Cas2 is a bacterial CRISPR-associated endoribonuclease. The site considered here was a largely helical surface and an adjoining loop, and the binder was an antibody variable fragment.

Target sequence: MWVFVMFDLPVGTKKERKMATTFRNDLLDLGFEMSQFSVYQKYCPSTEKAEAVGDQIQLRLPPGGKVDILTVTDRQFGNMRRFYAQKVSEENDGRPKQLQLF

Starting antibody: VH: QVQLVQSGAEVKKPGASVKVSCKASGYDFADPIMNWVRQAPGQGLEWMGWINIGRGTTNYAQKVQGRVTMTADTSTSTAYMDLRSLRSDDTAVYYCARLDLISDHLGMDVWGQGTTVTVSS VL: DIVMTQTPLSLSVTPGQPASISCKSSQSLGEDNGNSNLYWYLQKPGQPPQLLIYKASNRFSGVPDRFSGSGSGTDFTLKISRVEAEDVGIYYCMQFLRISFTFGQGTKVEIK

Structure prediction before any mutation:
Amino acid sequence: MWVFVMFDLPVGTKKERKMATTFRNDLLDLGFEMSQFSVYQKYCPSTEKAEAVGDQIQLRLPPGGKVDILTVTDRQFGNMRRFYAQKVSEENDGRPKQLQLF
Amino acid sequence: QVQLVQSGAEVKKPGASVKVSCKASGYDFADPIMNWVRQAPGQGLEWMGWINIGRGTTNYAQKVQGRVTMTADTSTSTAYMDLRSLRSDDTAVYYCARLDLISDHLGMDVWGQGTTVTVSS
Amino acid sequence: DIVMTQTPLSLSVTPGQPASISCKSSQSLGEDNGNSNLYWYLQKPGQPPQLLIYKASNRFSGVPDRFSGSGSGTDFTLKISRVEAEDVGIYYCMQFLRISFTFGQGTKVEIK
């Protein structure tokens, strides 16, 4: 199973930025990897492990903002449709370019 | 300088309610989770629940679900645990304990002194 | 709910001798890399509990280095290399893998 964490945390004050940074580091320490900006993912071998990691995130929730946790099956994860925007540079040098999502 | 100071001992009759207060000082009250843990005479520790003060969200132990309400007042830096429909087996020392979300340990690192609640006929 | 089982429930130790307390969980509390969701608390006589060990093996600030925690999965151990009079009290393990915390029954440590 794959667990996704998606969040929108306040960052207007120094304390809020520290809390947001701490939460991101907590996700990394729990074995998550960044999928996209403010979207983290982790593979869990069982439903029990997926539920336990969700509880660990709940214990670490910062005092503000929005955090969503989604668990999907391996099949659903494997069927994820991924689109990368290709941006043609002014200098077309033939090297692969990193696609930019729109 | 971090302290949790709880309200005084209480004697209650079965069916009554009790509200224990826990006043915090020396830290930003809204940032951590506040836990409540009780200990019946001669028995072990029993977790009752927590409140995430900044979010206003709670999680209660199943044994006390429906009888307990945990609240906080950020203007006075005070957490409250209200236990209703008291029974004799609610006789215990009640502790508040801070769980700091910023530190690496995620343990209950600061405890109140305890509040003795006696429920007797 | 995760059940936490401590052994022994009572331990009488000669001063200066080692002590060992076992804590077993009904479910795995994490991987063996210092991230296990297992905590140790000491409650000295007449005092509230105090944090000793966090994440199975890390000493909390101010805890003497004669205290050490180890273990992973379902099996955890607290060791006191040389028991002193101030170590008397009840030792609790606790899990926080789930949103509902669970303590072990406690292990009373006394001096002979």

The site centred on the Cas2 helix running from E48 to R60 and the following loop, L61 to G65, with K15, M19, T22, D29, L30 and K42 around them. Antibody residues are labelled heavy or light, unlabelled residues belong to Cas2, and numbering is sequential along each chain. All structures and binding effects described here were computed rather than measured. Each variant was made from, and compared with, the current lead, initially the starting antibody.

## Variant 1

In light K55V + L97G, the lysine had made no consistent contact, while the leucine had rested against A52 and hydrogen-bonded to Q56 through its backbone. The outcome was a predicted loss. No reliable pose emerged, so the cause was uncertain, although glycine may have loosened CDR-L3.

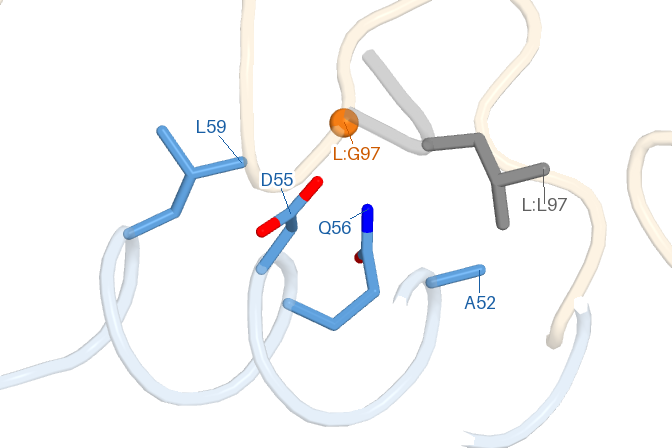
Light L97G is overlaid on the earlier pose near A52, D55, Q56 and L59, with the old side chain gray, the new residue orange and target residues blue. Only one of the repeated predictions is pictured each time, with dashes for its possible hydrogen bonds; a bond that most other predictions lack is treated as absent in the text.

## Variant 2

Heavy I102F + light I99T replaced two isoleucines, the first against K18 and M19, the second against D55 and Q58 with a backbone hydrogen bond to D55. A predicted loss followed. The complex could not be modelled with confidence, leaving added bulk and reduced hydrophobic packing as possible causes.

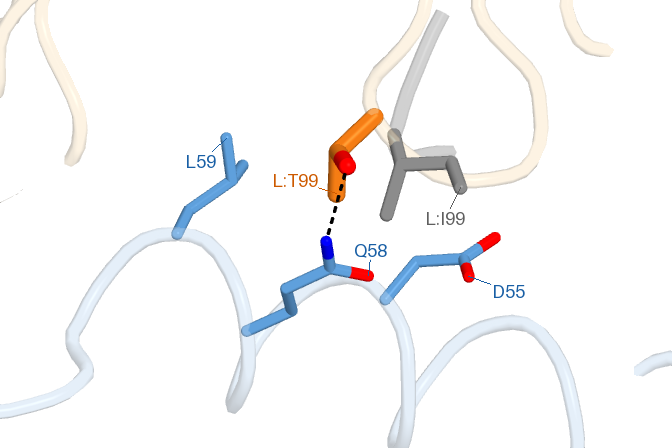
Light I99T is shown with D55, Q58 and L59.

## Variant 3

Light N35H + R98A changed an asparagine that grazed D29 and an arginine that lay against A52 and formed a salt bridge with D55. The pair gave a predicted loss. Its binding geometry was unresolved, but alanine cannot supply that salt bridge, which may have mattered.

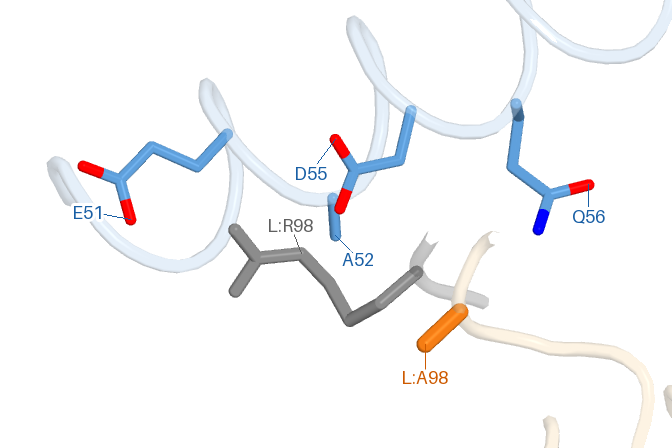
Light R98A appears beside E51, A52, D55 and Q56.

## Variant 4

The single swap heavy L101P altered a CDR-H3 leucine that had packed against R60. It brought a large predicted gain and became the current lead. Proline kept the R60 contact and neighbouring heavy I102 reached T22, although light I99 left Q58. The ring probably restrained the loop in a shape suited to this surface.

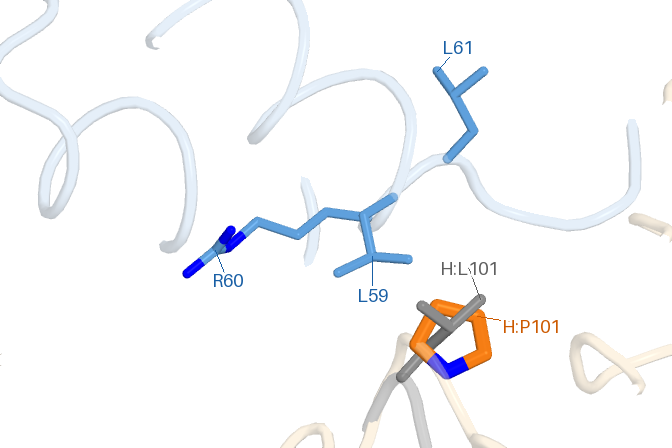
Heavy L101P is shown with L59, R60 and L61.

## Variant 5

Heavy P101F + light D32E exchanged that proline on R60 and a CDR-L1 aspartate paired with K42. The result was a predicted loss. Glutamate preserved the salt bridge and phenylalanine spread over R60, L61 and P62, but heavy I102 left T22. Loop shape may have counted for more than added contact.

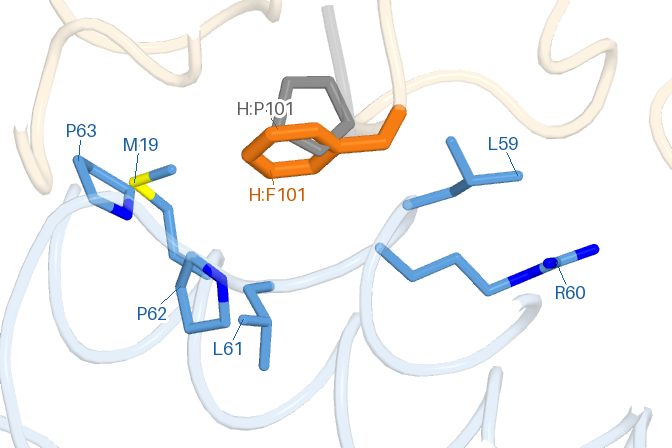
Heavy P101F appears with M19 and the stretch from L59 to P63.

## Variant 6

Light R98G + I99T removed an arginine lying along E51, A52 and D55, salt-bridged to the last, and an isoleucine also touching D55. The predicted loss was large. No dependable pose was obtained, but stripping charge and packing from adjacent positions plausibly undermined the hold of CDR-L3 on the helix.

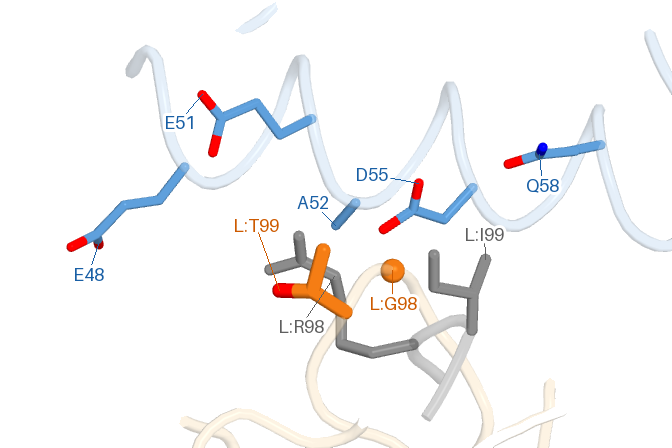
Light R98G + I99T is shown with E48, E51, A52, D55 and Q58.

## Variant 7

Before light N37Y + F96N, the asparagine had only brushed Q56, while the phenylalanine had covered L59 and bonded to Q56 through its backbone. A large predicted gain carried both swaps into the current lead. Light Y37 packed against Q56 and hydrogen-bonded to R60, and light N96 retained the backbone bond.

Elsewhere, heavy N59 and light I99 engaged Q58, heavy L106 met L59 as light F101 withdrew, and heavy I102 left M19. Tyrosine's longer reach and the room freed by phenylalanine may both have helped; their effects were not separated.

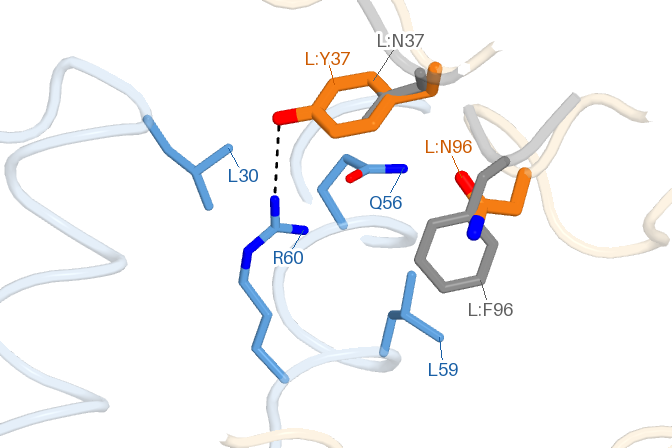
Light N37Y + F96N appears among L30, Q56, L59 and R60.

## Variant 8

Heavy N52V + light D32W replaced an asparagine then only skimming L61 and P63, and the aspartate paired with K42. This produced a predicted loss. Valine made no lasting contact, whereas tryptophan covered L30, K42, A52, V53 and Q56. That packing apparently could not offset losing the salt bridge, the light Y37 bond to R60 and heavy R55 packing against P63.

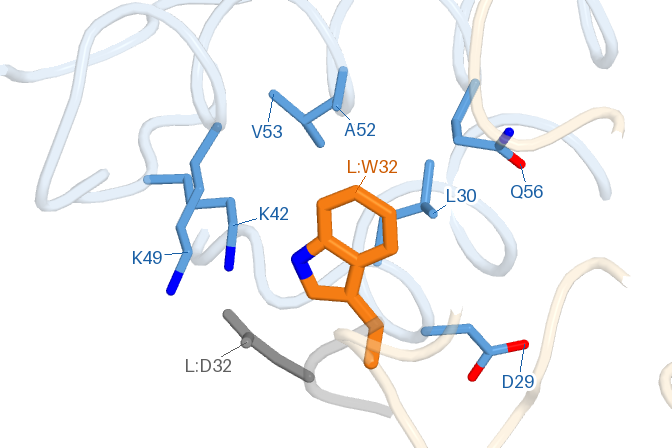
Light D32W is shown with L30, K42, A52, V53 and Q56.

## Variant 9

In heavy D28R + light F101Y, the aspartate had formed a salt bridge with K15, and the phenylalanine had scarcely reached L59. A loss was predicted. Tyrosine remained marginal, while arginine placed a positive charge near K15. Repulsion was a likely contributor, although CDR-L3 also shed packing against D55 and Q58.

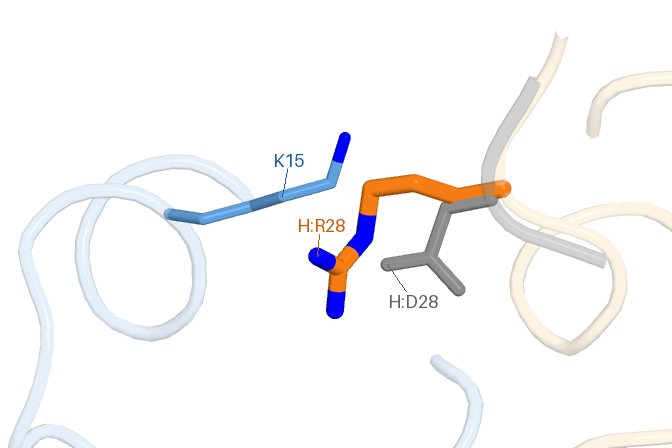
Heavy D28R appears beside K15.

## Variant 10

Heavy P32Y + light E31F changed a proline without stable target contact and a glutamate salt-bridged to K42. With a predicted gain, this variant became the current lead. Light F31 settled against L30, V53 and Q56, while heavy Y32 found no steady partner. Heavy D31 gained packing against K15, heavy I102 regained M19, and heavy N52 bonded to the L61 backbone. Covering a hydrophobic patch while light D32 still paired with K42 probably helped, though the tyrosine may have acted indirectly.

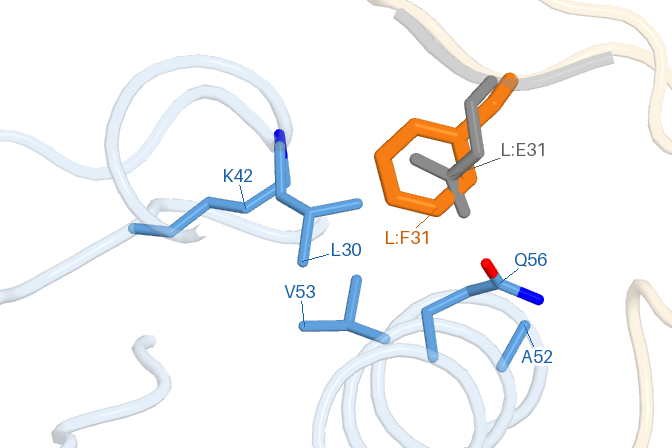
Light E31F is shown with L30, K42, A52, V53 and Q56.

## Variant 11

Heavy P101L + light R98K replaced the proline against R60 and the arginine that now bridged both E51 and D55. The variant suffered a large predicted loss. Leucine merely grazed L59 to L61, and lysine touched A52 without either salt bridge. Heavy W50 and heavy L99 also left L59. Undoing the favourable proline probably contributed, and positive charge alone seemed unable to reproduce arginine's contacts.

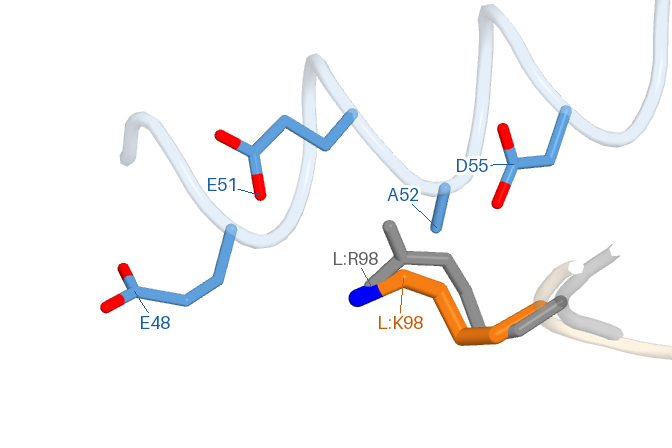
Light R98K appears with E48, E51, A52 and D55.

## Variant 12

Light N33D + R98N altered an asparagine bonded to the D29 backbone and the same doubly bridged arginine. Together they gave a predicted loss. Light D33 sat loosely near D29, L30 and R60, and light N98 offered only a hydrogen bond to D55. Aspartate's inability to donate a side-chain hydrogen bond and the missing salt bridges were both plausible causes.

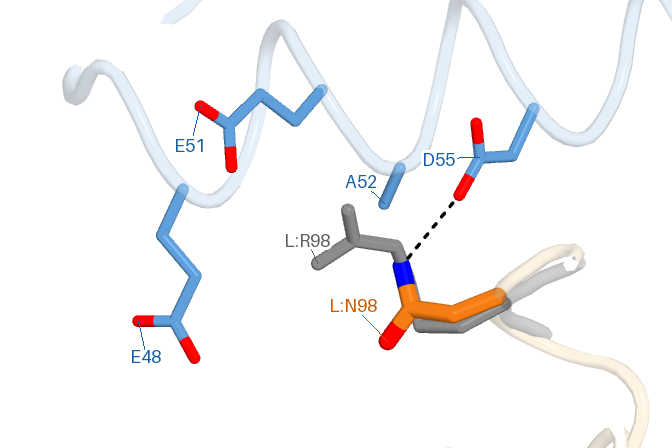
Light R98N is shown with E48, E51, A52 and D55.

## Variant 13

Heavy P101V + light N33V exchanged the residues contacting R60 and the D29 backbone, respectively. The prediction was a loss. Heavy V101 hardly reached L59, and light V33 had no regular partner. Although light F31 packed more widely, CDR-H2 lost hydrogen bonds to L61 and P63, suggesting a poorer fit along the target loop.

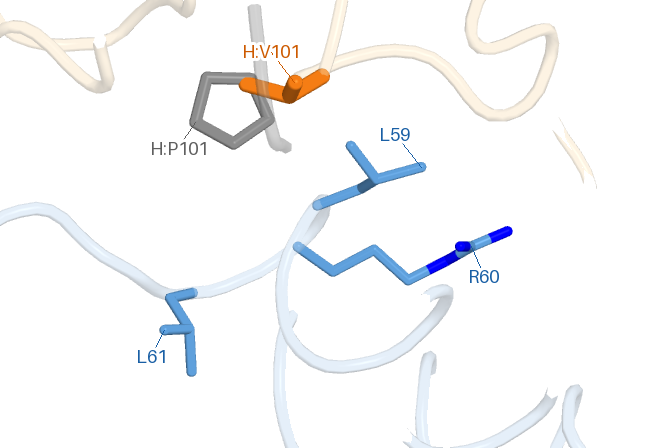
Heavy P101V appears beside L59, R60 and L61.

## Variant 14

In heavy R55Y + I102Q, the arginine had lain against L61 and P63 and bonded to the backbone from P62 to G65; the isoleucine had touched M19 and T22. Predicted binding was essentially unchanged, and the current lead stayed. Tyrosine packed against L61 and P62 and kept the P62 bond, while glutamine retained M19. Aromatic packing may have compensated for the missing hydrogen bonds.

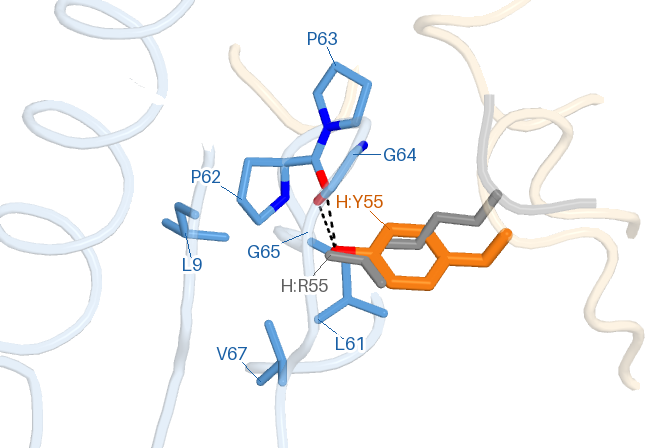
Heavy R55Y is shown with L9, V67 and the loop from L61 to G65.

## Variant 15

Heavy P101I + light N96L replaced the proline on R60 and the asparagine whose backbone bonded to Q56. A predicted loss resulted. Leucine kept that bond, but isoleucine only skimmed L59 and L61, and hydrogen bonds from heavy R55 to P63 and heavy N59 to Q58 disappeared. Losing proline's restraint was again a plausible, though unisolated, cause.

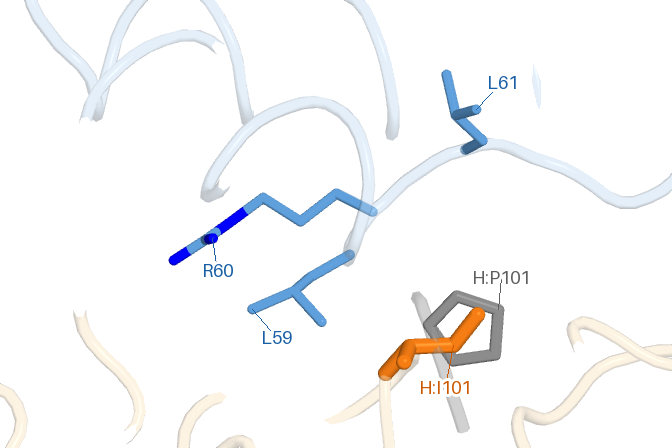
Heavy P101I appears with L59, R60 and L61.

## The resulting interface

Variant 10 was the best overall, with a large predicted gain over the start and a confidently modelled interface. It carried heavy P32Y + L101P and light E31F + N37Y + F96N.

Final antibody: VH: QVQLVQSGAEVKKPGASVKVSCKASGYDFADYIMNWVRQAPGQGLEWMGWINIGRGTTNYAQKVQGRVTMTADTSTSTAYMDLRSLRSDDTAVYYCARLDPISDHLGMDVWGQGTTVTVSS VL: DIVMTQTPLSLSVTPGQPASISCKSSQSLGFDNGNSYLYWYLQKPGQPPQLLIYKASNRFSGVPDRFSGSGSGTDFTLKISRVEAEDVGIYYCMQNLRISFTFGQGTKVEIK

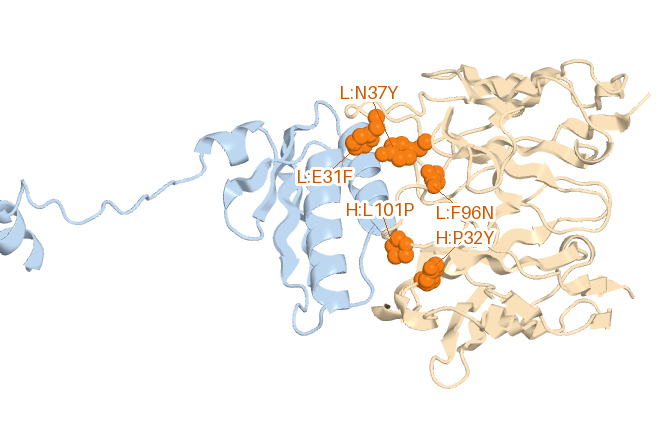
The final complex shows Cas2 in pale blue and the antibody in pale orange, with side chains that differ from the start as orange spheres.

The predictions favoured a hydrophobic centre over L59 and R60, supplied by heavy I33, W50, L99 and L106, with proline at heavy 101, the only swap tested alone. Aromatic residues suited light 31, over L30 and V53, and light 37, where tyrosine also bonded to R60. CDR-L3 held D55 and Q56 through its backbone, while heavy 55 accommodated arginine or tyrosine against the target loop.

Around this centre, the predictions favoured complementary charges: aspartates at heavy 28 and 31 for K15, an acid at light 32 for K42, and arginine at light 98 for E51 and D55. With the caution that paired swaps require, they argued against a positive charge beside K15, glycine at light 97 or 98, threonine at light 99, and replacing light N33, light R98 or heavy P101.